Researcher: An arginine stands beside a patch of leucine and isoleucine on our target, a DUF2116 family Zn-ribbon domain-containing protein from a Bacteroidales bacterium.

The target sequence is METKRHCKRCGERFVGRSDKIFCCDSCRNDYHNYLRRERNKGMNRVNRILSRNREIIRSLLSRSIESIDTRELSMLAFDFGYFTSMDKRILGRTCYHIYEYCYYYSANGEVHFSLKE

The starting minibinder, 71 residues long, is SPMDDFIDLIENFRRVERGEMTIEEFYEFFKATIAELRAQGKEATAEEFENFWLPAMSRFMRKNGLPPLHQ

A model of the two together, with the target as the first chain:
Amino acid sequence: METKRHCKRCGERFVGRSDKIFCCDSCRNDYHNYLRRERNKGMNRVNRILSRNREIIRSLLSRSIESIDTRELSMLAFDFGYFTSMDKRILGRTCYHIYEYCYYYSANGEVHFSLKE
Amino acid sequence: SPMDDFIDLIENFRRVERGEMTIEEFYEFFKATIAELRAQGKEATAEEFENFWLPAMSRFMRKNGLPPLHQ
Repeated sequence: METKRHCKRCGERFVGRSDKIFCCDSCRNDYHNYLRRERNKGMNRVNRILSRNREIIRSLLSRSIESIDTRELSMLAFDFGYFTSMDKRILGRTCYHIYEYCYYYSANGEVHFSLKE
Repeated sequence: SPMDDFIDLIENFRRVERGEMTIEEFYEFFKATIAELRAQGKEATAEEFENFWLPAMSRFMRKNGLPPLHQ
């Protein structure tokens, strides 16, 4: 049995079966795409930051630059607040990981990078 | 890309620190980089580079007893 209903996406009235909640496939897809974007919004933001950090390290290592000053790294828009994990090595030095890369700070204000073993 | 341009400047400044390039040669390279960024319409990027590198060059010259670059 078909009744008049309001589309959950656009609000327009339509006639459909009682289990139909969207007026058309376009509205259904738009609504579900919106929900997916909202649900994933925070994760996608973090992924973009991590991806940028990773690309910066890759670019530096591709030029055989294994360390730089923290101010230089900041100019490359590296975000020091985002990494995938951290651990302590045998000498007590904190190593930060961004996927296949790692970095650590030295006493002279430099950051040292390497490819993970 | 602006990232590559900045890394190029890092590489060259290390050559200055190692004595493989003079600060005057670096300054000419730096000015060329700025001019290219501006020709591409990247004025904000050029200003960020100037704000970083002009003080860095001045600090290097003071530390080494050199006269400041004229600016």

How do they meet?

Modeller: Every structure and binding outcome here is computed, with nothing measured. That arginine is the target's Arg63. The binder's first helix lies against it and the neighbouring Ile56, Leu60 and Leu76, while its third helix meets the target's Arg71, Glu72 and Met75. Each mutant is compared with the incumbent, the best design so far.

Researcher: Take M3F/D8S/K42L/E48R. In the binder, Met3 rests on the target's Ile56 and Ser59, Asp8 forms a salt bridge with Arg63, Lys42 sits in a loop without steady contact, and Glu48 grazes Met75. How does affinity respond?

Modeller: Predicted affinity increases, and this mutant becomes the incumbent. Phe3 keeps the methionine's partners and adds Leu76, Ser8 hydrogen-bonds to Arg63, and Arg48 lies against Met75. Leu42 makes no lasting contact. Fuller nonpolar packing may explain the gain, but no single replacement can take the credit.

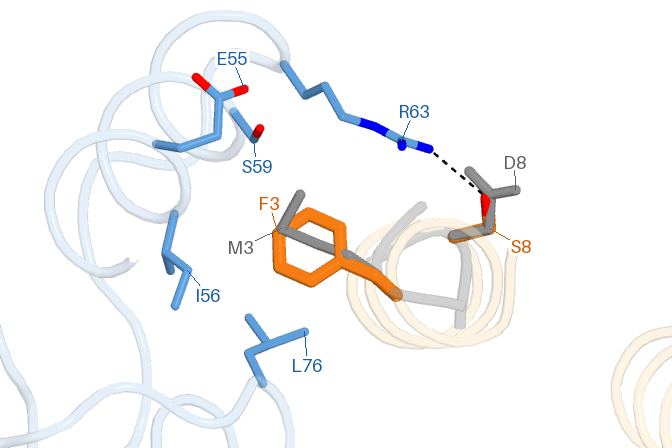
M3F and D8S near the target's Ile56, Ser59, Arg63 and Leu76, with old side chains gray, new ones orange and target residues blue. These views use one predicted model apiece and draw its polar contacts as dashes; the text follows the consensus of the predictions, so the two can differ.

Researcher: Binder Ile7, in the first helix, nestles against the target's Leu60, Arg63 and Leu76. Suppose I claim that I7A binds about as well as the incumbent. True or false?

Modeller: False; it is predicted to bind far worse. Ala7 reaches only Arg63. The binder's Ile10 and Glu11 pick up contact with target Ile65, but that does not compensate. A methyl group is probably too small to fill the hydrophobic space between the two leucines.

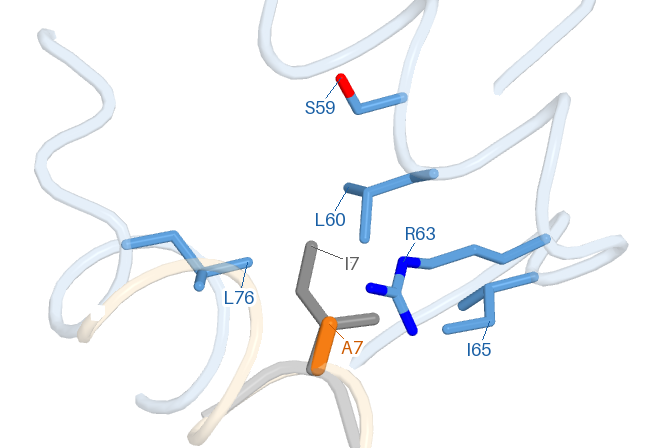
I7A beside the target's Leu60, Arg63 and Leu76.

Researcher: Besides Ile7 on those leucines, the binder has Glu11 leaning on Arg63 and salt-bridging it, Arg48 on Met75, and Phe52 across Arg71, Glu72 and Met75. What would you expect from I7L/E11A/R48A/F52Y?

Modeller: Expect much weaker binding. Leu7 keeps the isoleucine's partners, and binder Ile10 gains Ile65. But Ala11 loses the salt bridge and only skims Ile65, Ala48 hardly reaches Met75, and Tyr52 leaves Met75 while staying on Arg71 and Glu72, hydrogen-bonding to the latter. The lost charge pair and thinner cover over Met75 are both plausible causes.

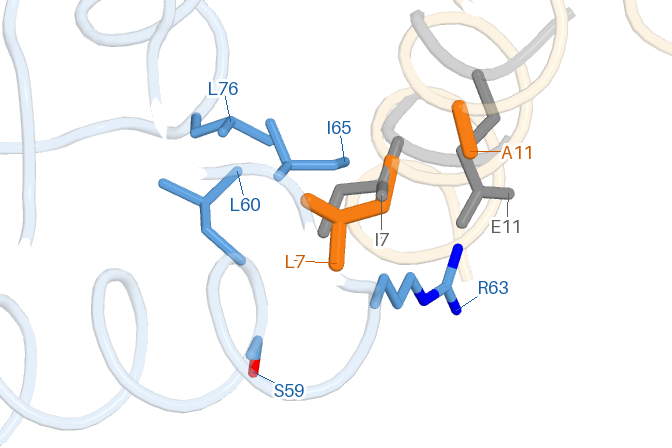
I7L and E11A with the target's Leu60, Arg63, Ile65 and Leu76.

Researcher: Arg59, in the binder's third helix, sits close to another positive charge, the target's Arg71. Is R59Q a stronger binder?

Modeller: No, it is predicted to bind about as well, so the incumbent stays. Gln59 removes the like-charge pairing but finds no steady partner. Perhaps the repulsion is mild, since flexible arginines can turn towards water.

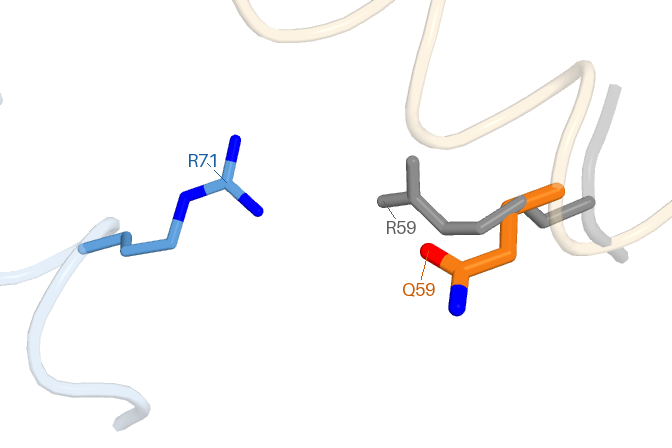
R59Q opposite the target's Arg71.

Researcher: Phe6, in the binder's first helix, covers the target's Glu72, Met75 and Leu76. What does F6M do to affinity?

Modeller: It lowers it in the prediction. Met6 holds Met75 and Leu76 but lets go of Glu72, even as binder Phe49 settles onto Met75. A broad, rigid ring probably covers this face of the target helix better than a slim, flexible chain.

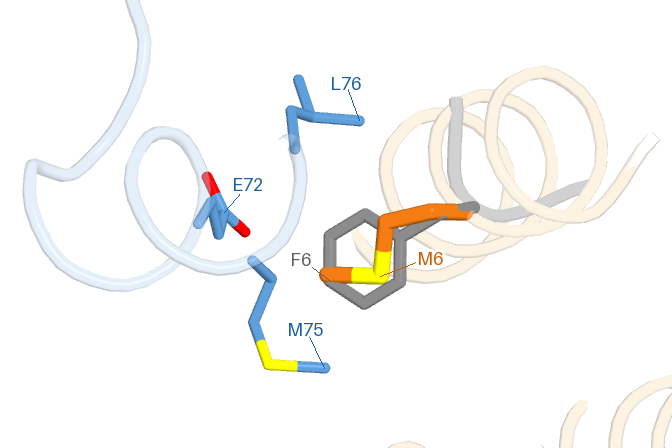
F6M against the target's Glu72, Met75 and Leu76.

Researcher: Binder Phe3 touches the target's Ile56, Ser59 and Leu76. Is binding lower or higher after F3Y?

Modeller: Lower, as modelled. Tyr3 retains only Leu76, although binder Glu11 gains contact with Ile65. Tyrosine differs by just a hydroxyl, which is costly to bury without a hydrogen-bond partner and may push the ring away from Ile56 and Ser59.

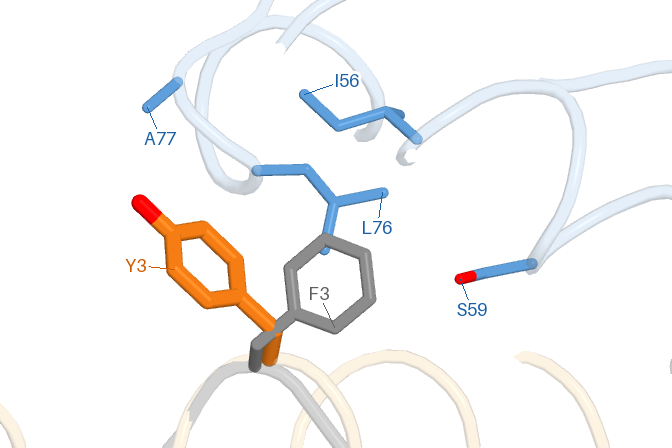
F3Y near the target's Ile56, Ser59 and Leu76.

Researcher: Evaluate F3Y/D4N/E11W/F49K. Binder Phe3 has the contacts just described, Asp4 and Glu11 both form salt bridges with target Arg63, and Phe49 brushes Met75.

Modeller: Predicted affinity decreases sharply, and no reliable arrangement of the complex emerges, so there are no new contacts to read. The tyrosine is unfavourable even alone, and removing both acids that pair with Arg63 may compound the loss.

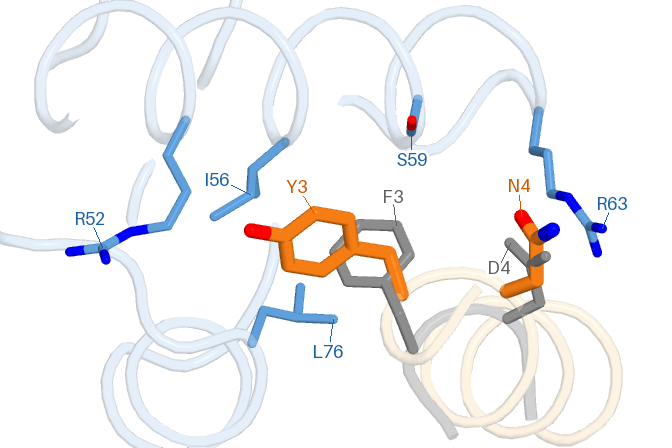
F3Y and D4N with the target's Ile56, Ser59, Arg63 and Leu76.

Researcher: Binder Ile7 lies on Leu60, Arg63 and Leu76, and Arg14 hydrogen-bonds to the backbone of the target's Ser67. Phe52 spans Arg71, Glu72 and Met75, and Arg59 is near Arg71. Is it true that I7Q/R14D/F52L/R59Q roughly matches the incumbent?

Modeller: False; predicted binding is far worse, and the binder cannot be placed with confidence. R59Q is neutral alone, which points to the others. Gln7 would bring a polar amide to the leucines, Asp14 is short and cannot normally donate a hydrogen bond, and Leu52 offers less surface than a ring.

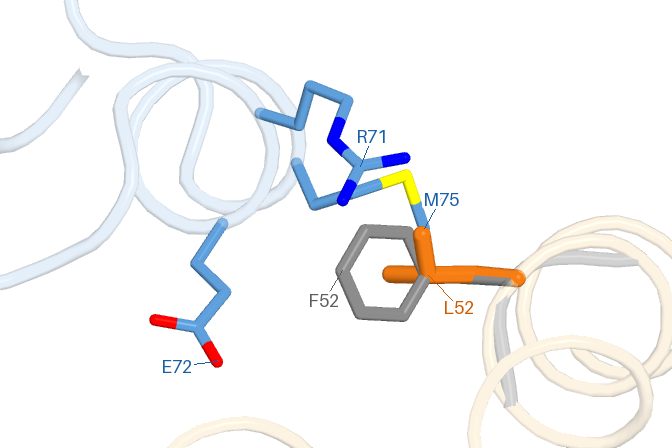
F52L by the target's Arg71, Glu72 and Met75, with the mutant laid onto the incumbent's pose.

Researcher: Along from Ile7 and its leucines, binder Ile10 touches the target's Ile68 and Glu72. Arg48 rests on Met75, which Phe49 just reaches. What should I expect of I7V/I10L/R48Q/F49A?

Modeller: Expect far weaker binding, with no trustworthy model of the complex. Valine shortens position 7, as alanine does, and leucine moves the branch at position 10. Ala49 might also loosen the binder's own packing. These possibilities cannot be separated here.

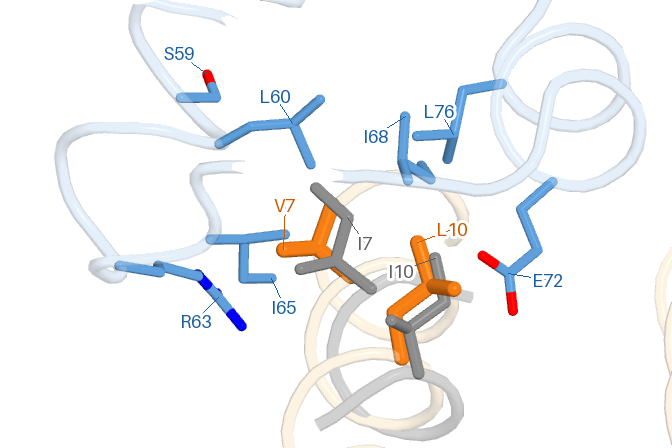
I7V and I10L facing the target's Leu60, Arg63, Ile68, Glu72 and Leu76.

Researcher: Binder Arg14, in the first helix, hydrogen-bonds to the backbone of Ser67 in a target strand. Does R14Q make a stronger binder?

Modeller: Yes, stronger by prediction, and it becomes the incumbent. Gln14 makes a hydrogen bond to the same backbone, so the contacts do not explain the gain. They do show that a neutral amide can make this link.

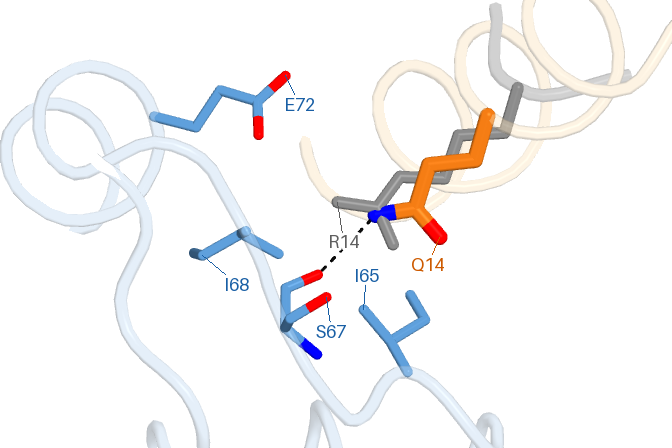
R14Q near the target's Ser67, Ile65, Ile68 and Glu72.

Researcher: Ala56, in the binder's third helix, has no steady contact with the target. What does A56K do to affinity?

Modeller: Nothing meaningful; predicted affinity holds steady, and the alanine stays. Lys56 does form salt bridges with the target's Asp69 and Glu72. The cost of shedding water and restraining a lysine may cancel their benefit.

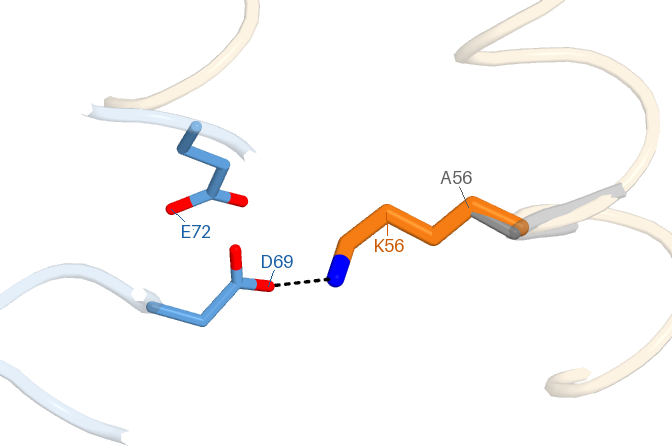
A56K beside the target's Asp69 and Glu72.

Researcher: Binder Ile10 now contacts Ile65, Ile68 and Glu72, and Glu11 pairs with Arg63. Phe52 still covers Arg71, Glu72 and Met75, with Arg59 near Arg71. Is binding lower or higher after I10V/E11I/F52P/R59K?

Modeller: Much lower in the prediction, with no dependable binding geometry. Val10 is smaller, Ile11 cannot form a salt bridge, and Pro52 both removes the ring and is liable to break the third helix. Any of these could contribute, whereas Lys59 keeps the existing charge.

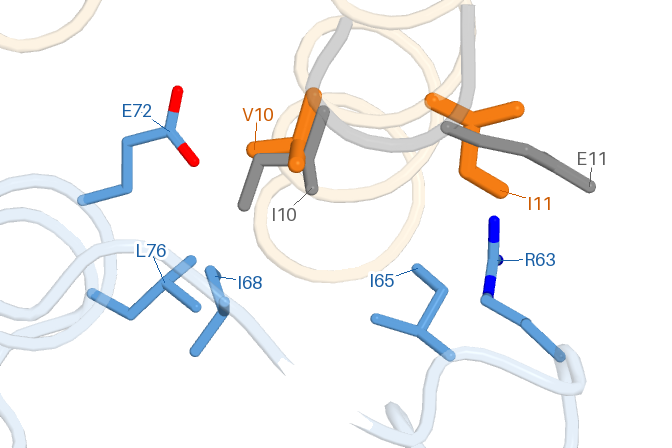
I10V and E11I with the target's Arg63, Ile65, Ile68 and Glu72.

Researcher: Glu36 sits in the binder's second helix, without a regular partner on the target. Evaluate the effect of E36R.

Modeller: There is no discernible effect on predicted affinity, so it is not kept. Arg36 has no partner either, and the charge reversal is presumably too distant to matter.

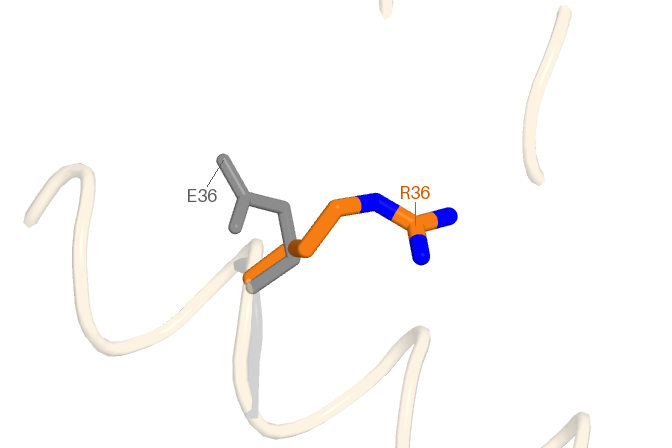
E36R, with no target residue close enough to draw.

Researcher: In the incumbent, Asp4 now only grazes target Arg63, Gln14 bonds to the Ser67 backbone, Ala56 makes no steady contact, and Arg59 neighbours Arg71. True or false: D4E/Q14R/A56V/R59E binds about equally?

Modeller: False; this mutant is predicted to bind worse. Glu4 still scarcely reaches Arg63, and neither Val56 nor Glu59 engages the target. Arg14 keeps the backbone bond and adds a salt bridge to Glu72, while binder Glu11 leans onto Arg63. Those contacts do not account for a loss, though undoing the favourable R14Q may be part of it.

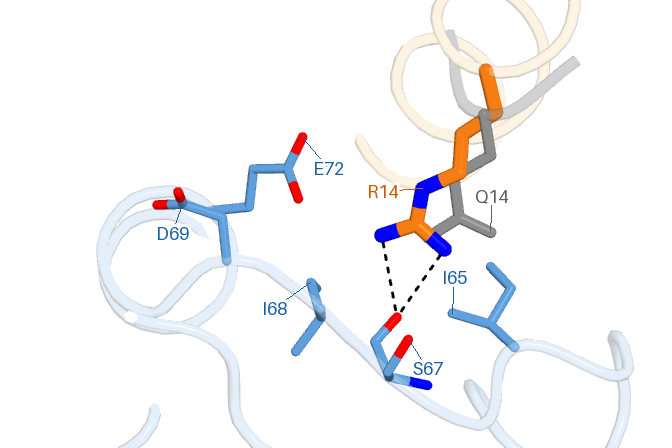
Q14R near the target's Ser67, Asp69 and Glu72.

Researcher: Ser58 lies in the binder's third helix and has no lasting target contact. What would you expect from S58A?

Modeller: Expect roughly unchanged binding, leaving the incumbent in place. Ala58 also stays clear of the target. Alanine generally suits helices, but any such benefit does not show here.

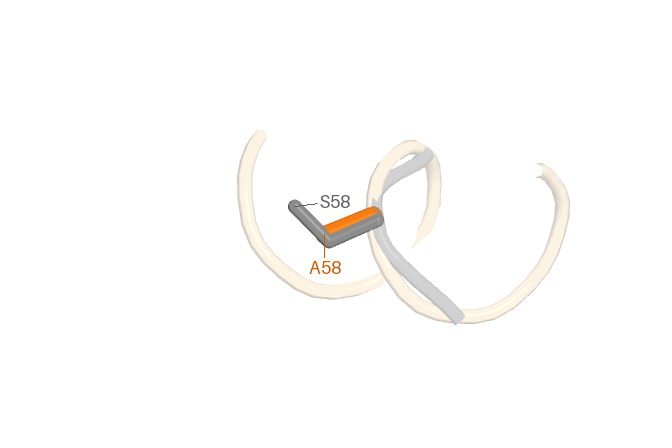
S58A, with no target residue near enough to show.

Researcher: Binder Phe3 sits on Ile56, Ser59 and Leu76, and Arg48 on Met75. The binder's Lys63, in the third helix, and Pro67, in a loop, lack steady contacts. Is F3R/R48K/K63R/P67A stronger?

Modeller: No, it is predicted to be far weaker. Arg3 only skims the target's Arg52, Glu55, Ile56 and Leu76, and Lys48 barely reaches Met75. The other two replacements remain out of contact. A charge in place of the ring on a nonpolar patch is a likely culprit, though the looser hold on Met75 may also count.

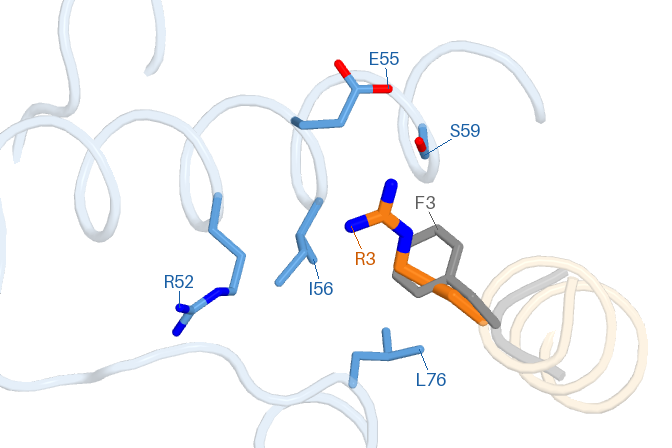
F3R among the target's Arg52, Glu55, Ile56, Ser59 and Leu76.

Researcher: The binder's Phe3 and Phe6 share the target's Leu76, Phe6 and Phe52 share Glu72 and Met75, and Glu11 pairs with Arg63. What does F3M/F6Y/E11A/F52K do to affinity?

Modeller: It lowers predicted affinity greatly, and the placement of the binder becomes uncertain. Met3 restores the starting residue, Tyr6 adds a hydroxyl, Ala11 gives up the charge pair, and Lys52 would bring a positive charge near Arg71. Disturbing all three rings and the salt bridge together probably leaves too little grip.

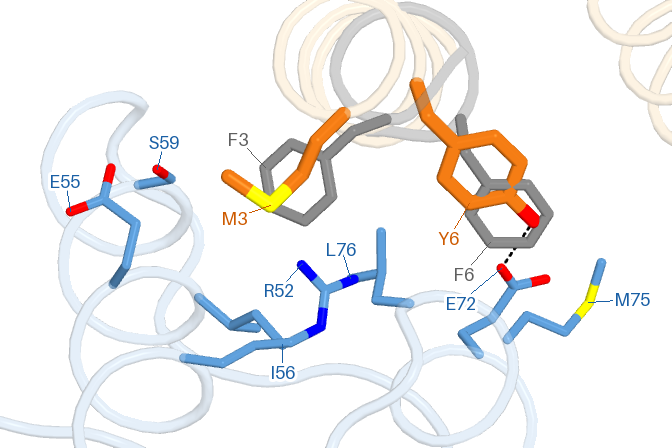
F6Y and F3M with the target's Ile56, Ser59, Glu72, Met75 and Leu76.

Researcher: His70, in a loop at the binder's tail, makes no steady target contact. Is binding lower or higher after H70P?

Modeller: Neither; the prediction is essentially the same, and the histidine stays. Pro70 is also out of contact, and a tail can probably accommodate proline more easily than a helix.

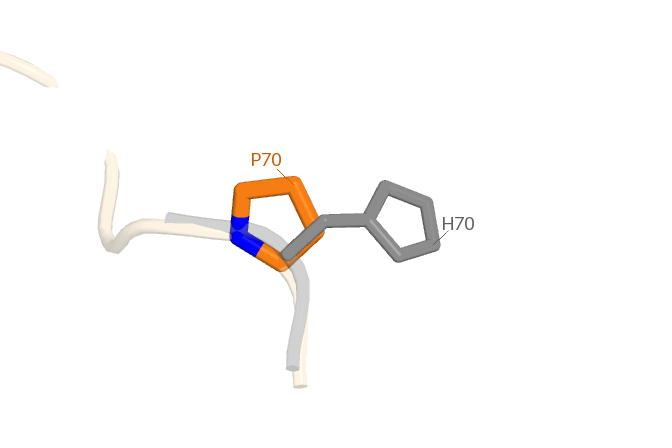
H70P, with no target residue within drawing range.

Researcher: Which design comes out best overall?

Modeller: The one carrying M3F/D8S/R14Q/K42L/E48R. It is predicted to bind far better than the start, through a confidently modelled interface.

Its sequence is SPFDDFISLIENFQRVERGEMTIEEFYEFFKATIAELRAQGLEATAERFENFWLPAMSRFMRKNGLPPLHQ

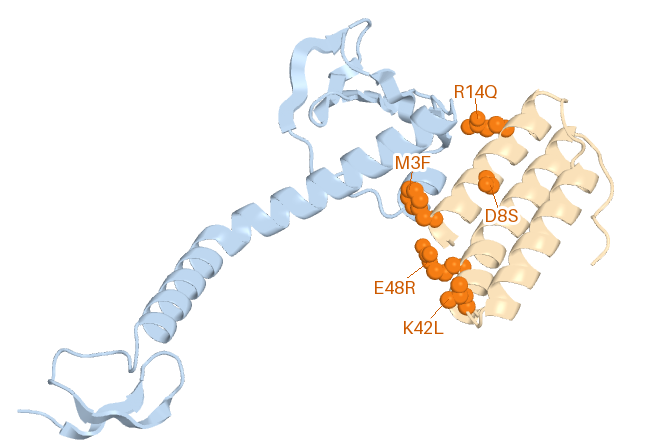
The final complex, with the target pale blue, the binder pale orange and side chains that differ from the start as orange spheres.

Researcher: What does this target want from a binder?

Modeller: The predictions favour a hydrophobic stripe along the binder's first helix. Phe3 covers the target's Ile56, Ser59 and Leu76, Phe6 covers Glu72, Met75 and Leu76, and Ile7 fills the space by Leu60, Arg63 and Leu76. Single replacements support each of these. Ile10 continues the stripe onto Ile65 and Ile68, and the third helix brings Phe52 and the long side chain of Arg48 onto Met75, though those three are varied only in combinations.

For polar contacts, the predictions favour neutral Gln14 over arginine at the target's Ser67 backbone. The best design also meets target Arg63 with an acid, Glu11, and a hydroxyl, Ser8, neither tested alone.

They argue against shrinking binder position 7, giving up the ring at 6, or putting a hydroxyl, and probably a charge, at 3. Adding salt bridges at binder position 56, relieving the like charge at 59, or changing residues away from the interface brings no predicted gain on its own.